A glutamate on one of the target's helices gave this binding site its character: the starting nanobody met it with backbone hydrogen bonding, a side-chain hydrogen bond and close packing all at once. The target was a putative pterin-4-alpha-carbinolamine dehydratase, and the site was largely helical. Every structure and outcome here was computed, with effects on binding inferred from modelled complexes and never measured.

The target sequence: MKLSEENCRPIEKGERPLSGSEVQELSREVPGWAQRNAAIEREFSFKDFSEAMEFVNTVAGLAASEDHHPDISIMYNKVGLRLETHKIGGLSRNDFILAAKIDEMKAH

The starting nanobody: QLQLVESGGGLVQAGGSLRLSCTASGFAAAMGWFRQGPGKEREFVASILIGTGSTYYADSVKGRFTISRDNAKNTLYLQMNSLKSEDTAVYYCAASRGLSLGLDDPPFYWGKGTRVTVSS

The two are predicted to dock like this:
């Protein structure tokens, strides 16, 4: 099953973050995302502010539906997304699931 | 897998109205309606982008059909007014995970269709 076809699940207290090797494996599924400390990040560029805001609002809808939310930074026609799982102080599979779904929004 | 279930089709006299519904089993970035009349190719009717709620209509239905969505129920609607015999078709709900709704991009999901017959 593709990562983008999975759904995020609730993360329990005491769960461990993904290991370095697990992060490496999952990162191959989302090659546009770069690891930054305990998070993964990607910047998206758009034709104009209107297209950027369509993307941001669609990401917001997805995040609400999966109950997992990125940090969102908007700089006119550029949108920065940062994913991490604060409850466990690191990355979870949820971060990569959401990244994969977000990539499908812009892939075309 | 995203599943789409349509309802609301039926027999209606010309000039009448129907409302079609489509319930989605998961997230979609764009949703819309297509239709296929007897002996014709499937054609675009209307679409809505989930982010901004922007709507788009085929010229043949503009002013008569209204697409809308109930986010709480994850349900897409097509209000069809002033129906004509040429609106007779199987109406298909469609969804995309991308910010556009098209056959080539991104993965395109279809419902099984609901039949609308407009009699004179």
């Amino acid at each position: 099953m593709k990562l983008s076809e999975e759904n995020c699940r609730p993360i329990e207290k005491g769960e461990r973050p993904l290991s370095g090797s697990e992060v490496q494996e999952l990162s191959r599924e989302v090659p546009g995302w770069a690891q930054r400390n305990a998070a993964i990040e990607r910047e998206f560029s758009f034709k104009d502010f209107s297209e950027a805001m369509e993307f941001v609002n669609t990401v917001a809808g997805l995040a609400a539906s999966e109950d997992h939310h990125p940090d969102i930074s908007i700089m006119y026609n550029k949108v920065g997304l940062r994913l991490e799982t604060h409850k466990i102080g690191g990355l979870s599979r949820n971060d990569f699931i959401l990244a994969a779904k977000i990539d499908e929004m812009k892939a075309h | 897998q995203l599943q789409l279930v349509e309802s609301g089709g039926g027999l209606v006299q010309a000039g009448g109205s129907l409302r079609l519904s489509c319930t989605a089993s998961g997230f979609a970035a764009a949703m819309g309606w297509f239709r296929q009349g007897p002996g014709k190719e499937r054609e675009f009717v209307a679409s809505i982008l989930i982010g901004t709620g922007s709507t788009y209509y085929a010229d043949s239905v503009k002013g008569r059909f209204t697409i809308s969505r109930d986010n709480a129920k994850n349900t897409l609607y097509l209000q069809m007014n002033s129906l004509k015999s040429e609106d007779t078709a199987v109406y298909y709900c469609a969804a995309s995970r991308g910010l556009s709704l098209g056959l080539d991009d991104p993965p395109f999901y279809w419902g099984k269709g609901t039949r609308v017959t407009v009699s004179s």

Residues are numbered sequentially along each chain, without an antibody numbering scheme. The glutamate was target Glu54. Binder Leu49 and Thr52 rested against it, while Gly51 and Thr52 supplied the hydrogen bonds. Nearby, binder Phe27 lay across target Thr58, Gly61, Leu62 and Met105, and binder Leu99 sat against target Phe55, Thr58 and Met105. Binder Arg97 formed a salt bridge with target Glu104, and binder Asp105 hydrogen-bonded to target His108. Each variant was built on and compared with the best design up to that point, called the template.

Gly98Met and Leu99Tyr, made together in the starting nanobody, were predicted to be strongly deleterious. Gly98 had only brushed target Glu104 and Met105, whereas Leu99 had occupied the largely nonpolar patch around target Phe55. With both positions enlarged, the complex could not be modelled with confidence. Crowding was a plausible cause, although the pair did not show which mutation mattered more.

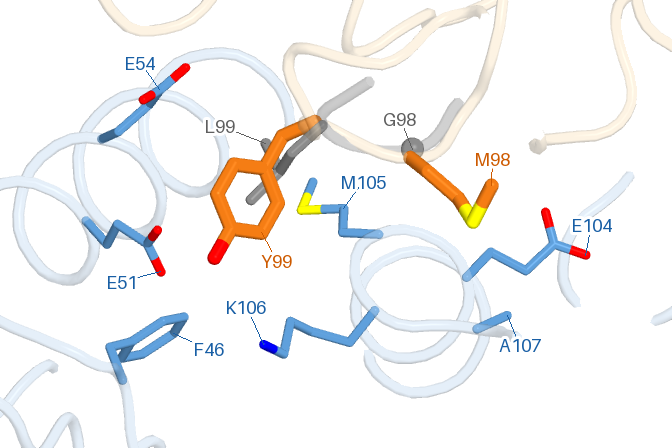
Leu99Tyr and Gly98Met, with old side chains in gray, new ones in orange and target residues, including Phe46, Glu54, Glu104 and Met105, in blue. The close-ups each come from a single predicted structure, whose polar contacts are dashed; the text goes by what most predictions agree on, which may be fewer bonds.

Pairing Gly51Ala with Asp105Glu greatly reduced predicted binding. In the template, the Gly51 backbone had bonded to target Glu54, and Asp105 had engaged target His108. The variant had no reliable placement on the target. Each mutation added just one carbon, a reminder that chemically conservative changes can be structurally demanding.

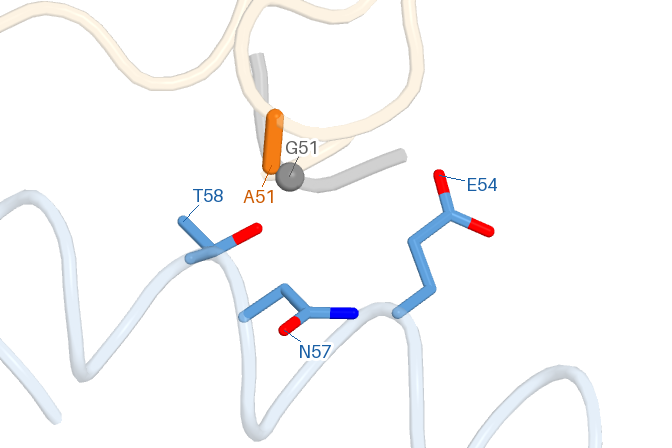
Gly51Ala beside target Glu54, Asn57 and Thr58.

Leu49Asn was predicted to be damaging. Leucine had leaned on target Glu54, whose side chain has a nonpolar stretch beneath its charged tip. Asparagine is shorter and polar, so it may have been a poorer partner for that surface, but the modelled complex was too uncertain to show what it did.

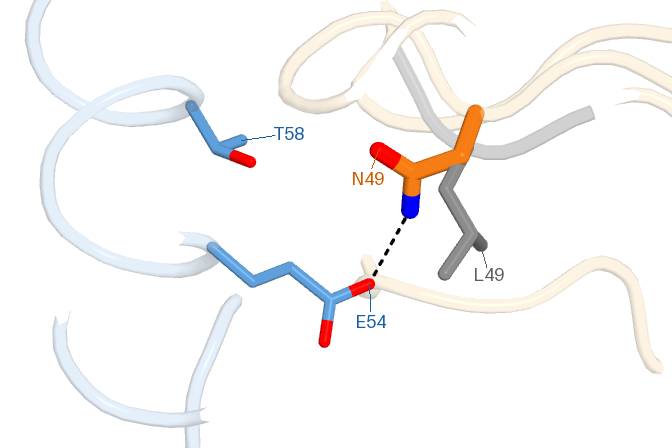
Leu49Asn with target Glu54 and Thr58.

The variant carrying Phe27Thr and Asp105Asn was predicted to be severely damaging. The Phe27 ring had covered a broad surface around target Gly61 and Leu62, which a small threonine would struggle to span. Asparagine kept the shape of Asp105 but removed its charge beside target His108. No trustworthy binding mode emerged, and the loss could not be assigned to either mutation alone.

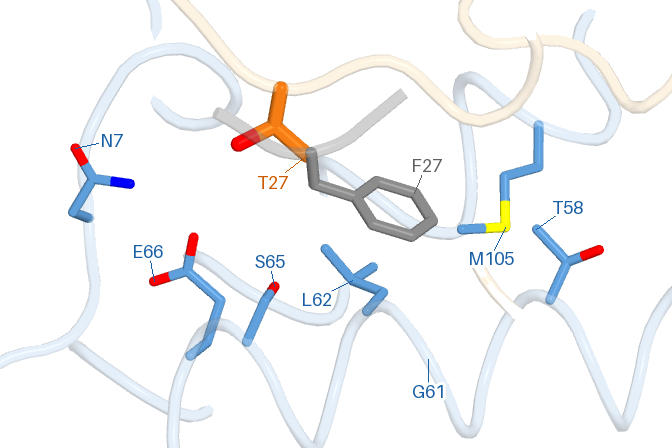
Phe27Thr among target residues including Thr58, Gly61, Leu62 and Met105.

With Gly51Ala on its own, predicted binding was sharply reduced. Where glycine had made a backbone hydrogen bond to target Glu54, an added methyl group was enough to leave the nanobody without a convincing position. This mutation could therefore account for the earlier result with Asp105Glu, leaving the effect of that partner unknown.

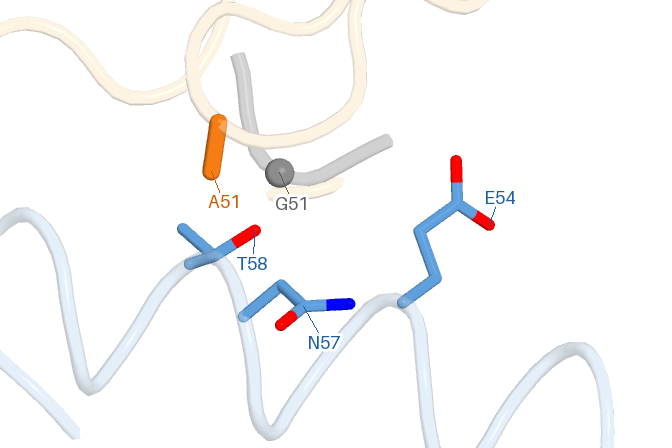
The single Gly51Ala mutation near target Glu54, Asn57 and Thr58.

Gly51Ser was predicted to be highly deleterious. Serine offers a hydroxyl that could in principle bond to target Glu54, yet the arrangement seen with glycine again gave way to an uncertain complex. Since polar and nonpolar side chains both fared badly, the position probably depended on glycine's small size or its unusual backbone freedom.

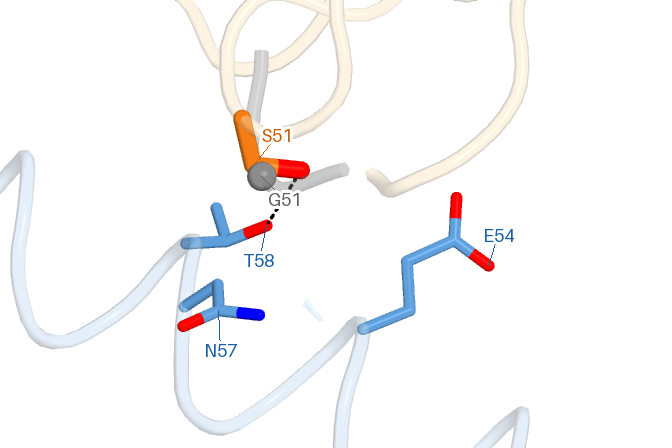
Gly51Ser alongside target Glu54, Asn57 and Thr58.

Ile50Trp was predicted to be beneficial. Isoleucine had scarcely reached target Glu54, while tryptophan lay against target Asn57 and Gly61. A glycine in a helix leaves an open patch of surface, and the broad indole ring appeared well suited to covering it. Binder Phe27 lost its contact with target Met105, but the balance was favorable, and Trp50 became part of the template.

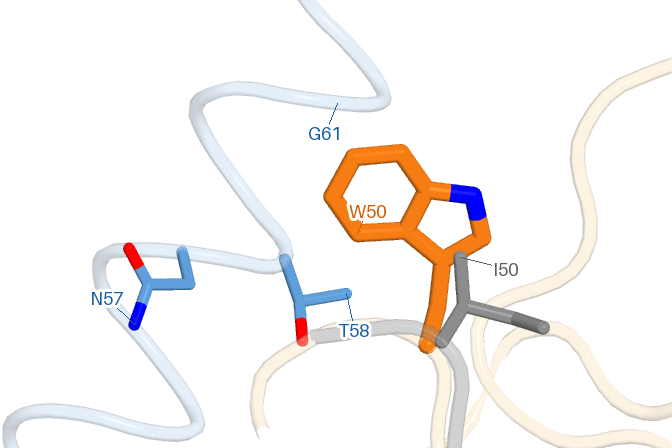
Ile50Trp with target Asn57, Thr58 and Gly61.

On this template, Ala29Val reduced predicted binding. Alanine had only grazed target Thr58, whereas valine packed against both Thr58 and Met105. The added contacts did not explain the result. One possibility was that the branched side chain intruded on a surface already used by binder Phe27 and Leu99.

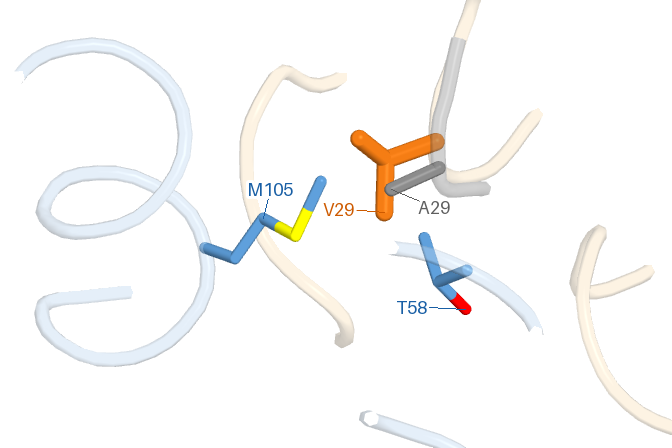
Ala29Val next to target Thr58 and Met105.

Leu49Asp was predicted to be deleterious. It replaced leucine's packing against target Glu54 with a negative charge close to that glutamate, and binder Gly51 and Thr52 lost their backbone hydrogen bonds to it. Elsewhere, Trp50 traded packing on target Asn57 for a hydrogen bond to its backbone, and Arg97 came near the like-charged target Lys2. Repulsion probably contributed, but neutral asparagine had also been damaging at position 49, suggesting that leucine's nonpolar surface mattered in itself.

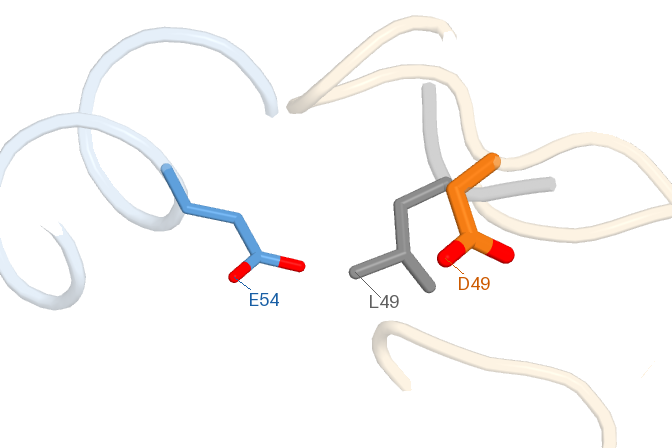
Leu49Asp beside target Glu54.

Gly98Arg and Phe108Asn together improved predicted binding. Glycine had made only glancing contact with target Glu104 and Met105, while arginine reached the backbone of target Ala107 and hydrogen-bonded to it. Binder Gly51 also gained a backbone hydrogen bond to target Thr58. Binder position 108 had no consistent target contact before or after, so the visible gain was at the arginine, though neither mutation was tested alone. Both were carried forward.

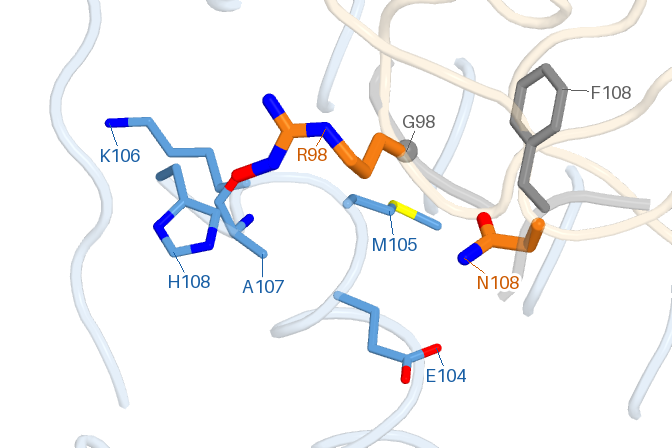
Gly98Arg and Phe108Asn, shown with the target stretch from Glu104 to His108.

Ser100Arg was predicted to be neutral. Neither serine nor arginine held a lasting contact with the target, which probably explained why so large a change in size and charge made so little difference. The template kept Ser100.

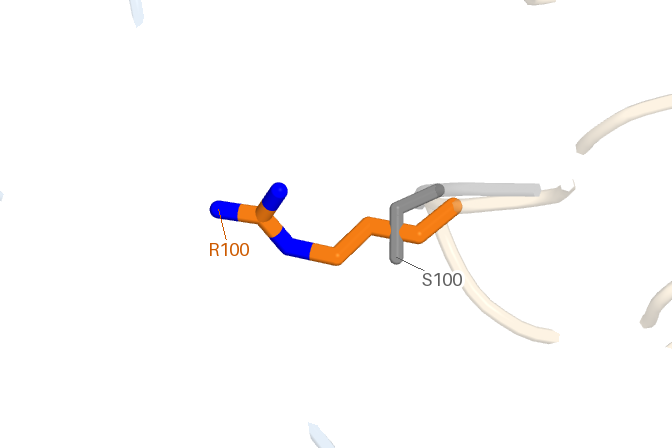
Ser100Arg, with no target residue near enough to be drawn.

Combining Gly51Ala with Asp105Tyr was predicted to be damaging. Asp105 no longer had a steady partner in this template, and tyrosine made a contact with target His108. Alanine packed against target Asn57 and Thr58, but gave up glycine's backbone hydrogen bonds to Glu54 and Thr58. Its neighbors in the binder suffered too: Trp50 left target Asn57 and Gly61, and Thr52 lost its backbone bond to Glu54. Read alongside the single mutations at position 51, this suggested that even a small side chain displaced the loop from the helix.

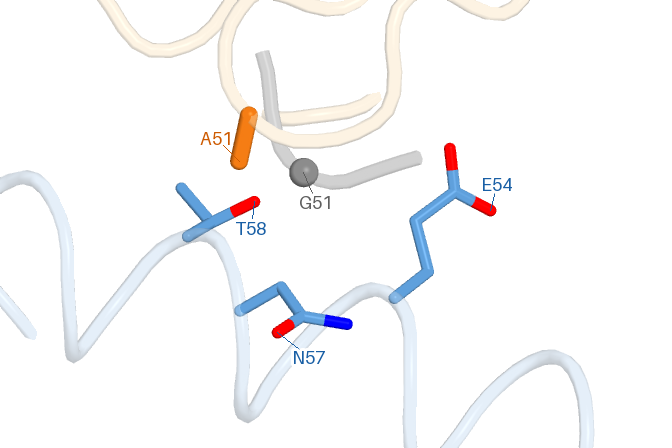
Gly51Ala in this pair, with target Glu54, Asn57 and Thr58.

After Trp50Pro, predicted binding was greatly reduced. Proline touched target Thr58 in place of tryptophan's contacts with Asn57 and Gly61. Binder Gly51 lost its backbone hydrogen bond to Thr58, and a bond that the template made between the backbones of Leu99 and target Met105 also disappeared, although Phe27 gained contact with target Ser65. Proline removed the aromatic surface and restricted the backbone just before Gly51, and either effect could have been costly.

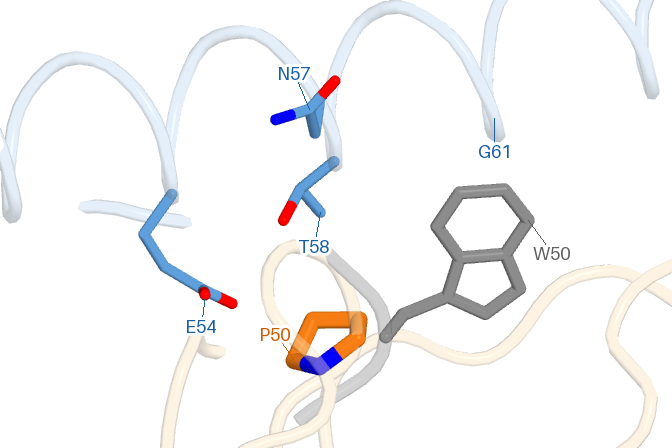
Trp50Pro near target Glu54, Asn57, Thr58 and Gly61.

Arg97Thr with Leu103Pro was predicted to be advantageous. Arginine had formed a salt bridge with target Glu104 but also sat near the positive charge of target Lys2. Threonine still packed against Glu104 and hydrogen-bonded to it, so it may have preserved a useful contact while relieving repulsion. Binder position 103 made no stable target contact as leucine or proline, though an effect on loop shape could not be excluded. Both mutations entered the template.

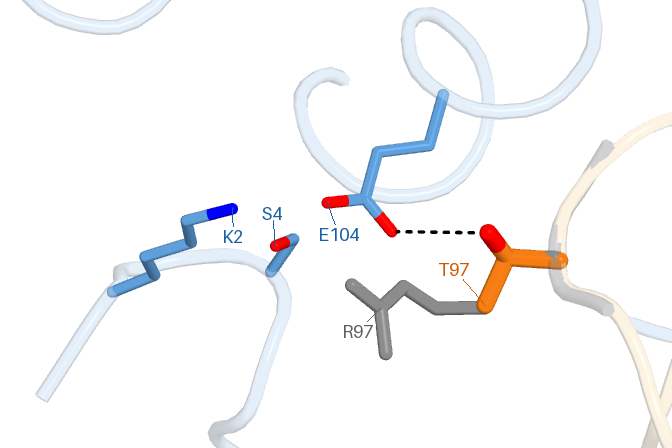
Arg97Thr with target Lys2, Ser4 and Glu104.

Thr97Tyr and Leu99His, introduced together, were predicted to be strongly deleterious. Thr97 had bonded to target Glu104, and Leu99 had combined packing on target Phe55, Thr58 and Met105 with its backbone bond to Met105. The variant could not be placed with confidence. Tyrosine may have been too bulky, or histidine too polar for leucine's patch, and the pair left both possibilities open.

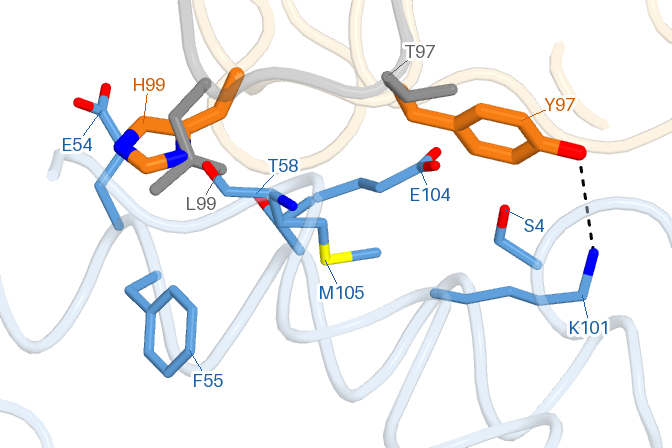
Leu99His and Thr97Tyr among target residues including Phe55, Thr58, Glu104 and Met105.

Thr52Tyr plus Leu99Trp reduced predicted binding by a wide margin. Tryptophan kept leucine's partners, extended to target Phe46, Glu51 and Glu54, and hydrogen-bonded to Thr58. Tyrosine kept the backbone bond to target Glu54 and reached Met53, but lacked threonine's side-chain hydrogen bond.

The surrounding interface also shifted. Binder Gly53 and Ser54 gained backbone bonds to target Glu54 while Gly51 lost its own, Trp50 exchanged target Asn57 for Thr58, and Phe27 lost Thr58. The larger rings may have forced a poorer overall fit despite touching more of the target.

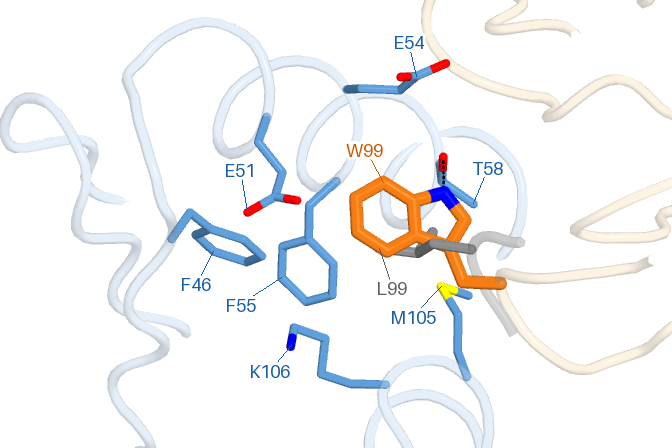
Leu99Trp with target residues including Phe46, Glu51, Phe55, Thr58 and Met105.

The combination of Phe27Tyr and Gly51His was predicted to be severely damaging. In the template, Phe27 had spanned target Thr58, Gly61, Leu62 and Ser65, and Gly51 had bonded to Glu54. The variant gave no dependable model of the complex. Given the results with alanine and serine, histidine at position 51 was a likely cause, so little could be concluded about tyrosine's extra hydroxyl.

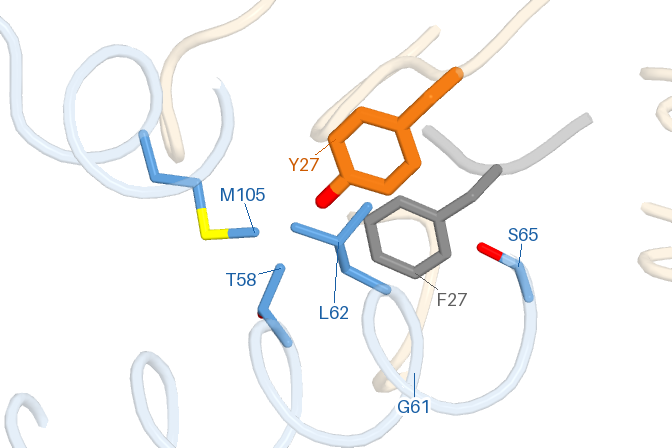
Phe27Tyr beside target Thr58, Gly61, Leu62, Ser65 and Met105.

With Ser54Thr and Arg98Tyr, predicted binding was reduced. Binder position 54 only skimmed target Glu54 with either side chain. Arg98 made just light contact with target Glu104, Met105 and Ala107 in this template, whereas tyrosine settled against Glu104 and His108. These contacts offered no clear explanation, although losing a positive charge near Glu104 might have played a part.

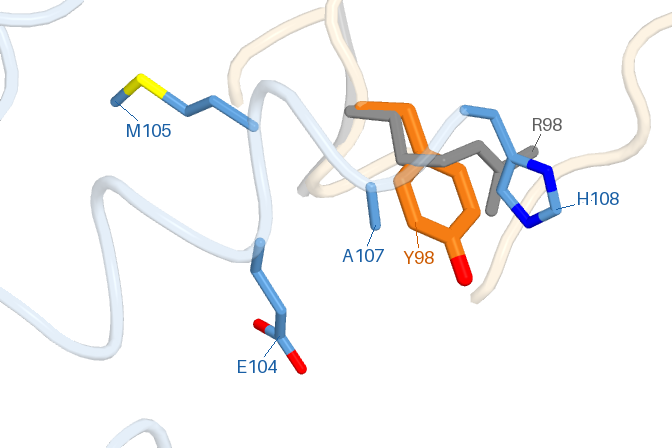
Arg98Tyr near target Glu104, Met105, Ala107 and His108.

Phe27Ile was predicted to be highly deleterious. Phenylalanine had stretched along the target helix from Thr58 to Ser65, and with isoleucine there was no well-defined complex. Because this single mutation kept the position hydrophobic, it suggested that the ring's reach and flat shape were important, in keeping with the earlier variant containing Phe27Thr.

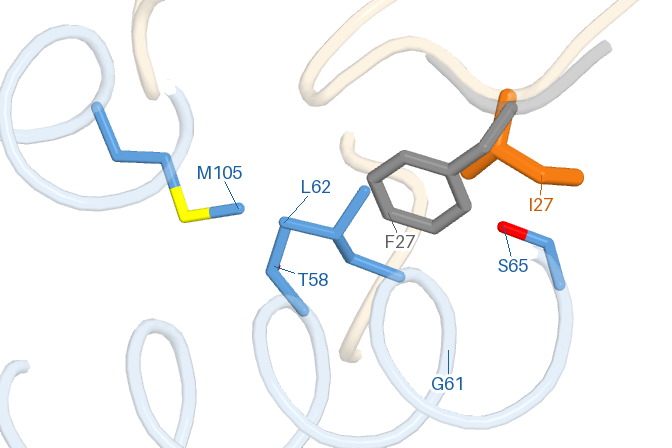
Phe27Ile with target Thr58, Gly61, Leu62, Ser65 and Met105.

The best design overall carried Ile50Trp, Arg97Thr, Gly98Arg, Leu103Pro and Phe108Asn. Its predicted binding was greatly improved over that of the starting nanobody, and its interface was modelled with confidence.

The final sequence: QLQLVESGGGLVQAGGSLRLSCTASGFAAAMGWFRQGPGKEREFVASILWGTGSTYYADSVKGRFTISRDNAKNTLYLQMNSLKSEDTAVYYCAASTRLSLGPDDPPNYWGKGTRVTVSS

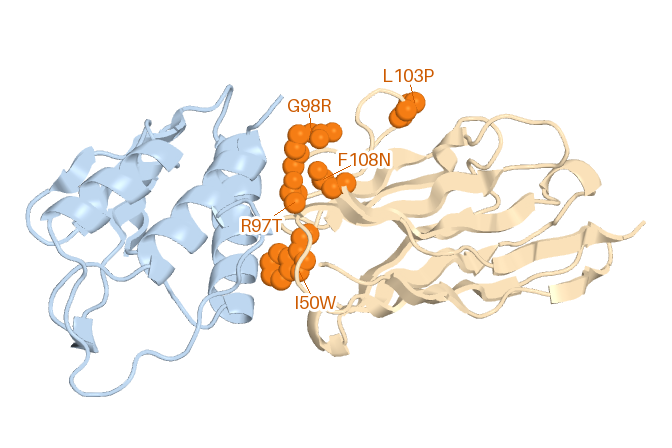
The whole final complex, with the target in pale blue, the binder in pale orange and the side chains that differ from the start as orange spheres.

Against this target, the predictions favored aromatic side chains on the helix surface around target Gly61: phenylalanine at binder position 27, covering Thr58, Gly61, Leu62 and Ser65, and tryptophan at position 50, covering Asn57 and Gly61. Around target Glu54 they favored a close-fitting binder loop, with nonpolar Leu49 for packing, Gly51 for a backbone hydrogen bond and Thr52 for hydrogen bonds through both backbone and side chain. Binder Leu99 on target Phe55, Thr58 and Met105, and a small, neutral, hydrogen-bonding Thr97 at target Glu104, completed the interface, with Arg98 at its edge. The preferences at positions 52, 97, 98 and 99 were less certain because they came only from paired mutations.

The predictions argued against a side chain at binder position 51, a short polar or acidic residue at 49, the loss of the aromatic ring at 27 or 50, and extra bulk at 29. Every variant with a ring at position 99 also fared much worse than its template, while position 100, which made no steady contact, tolerated arginine. Added contact was not enough by itself: the favored designs covered open helix surface while keeping the hydrogen bonds to target Glu54 intact.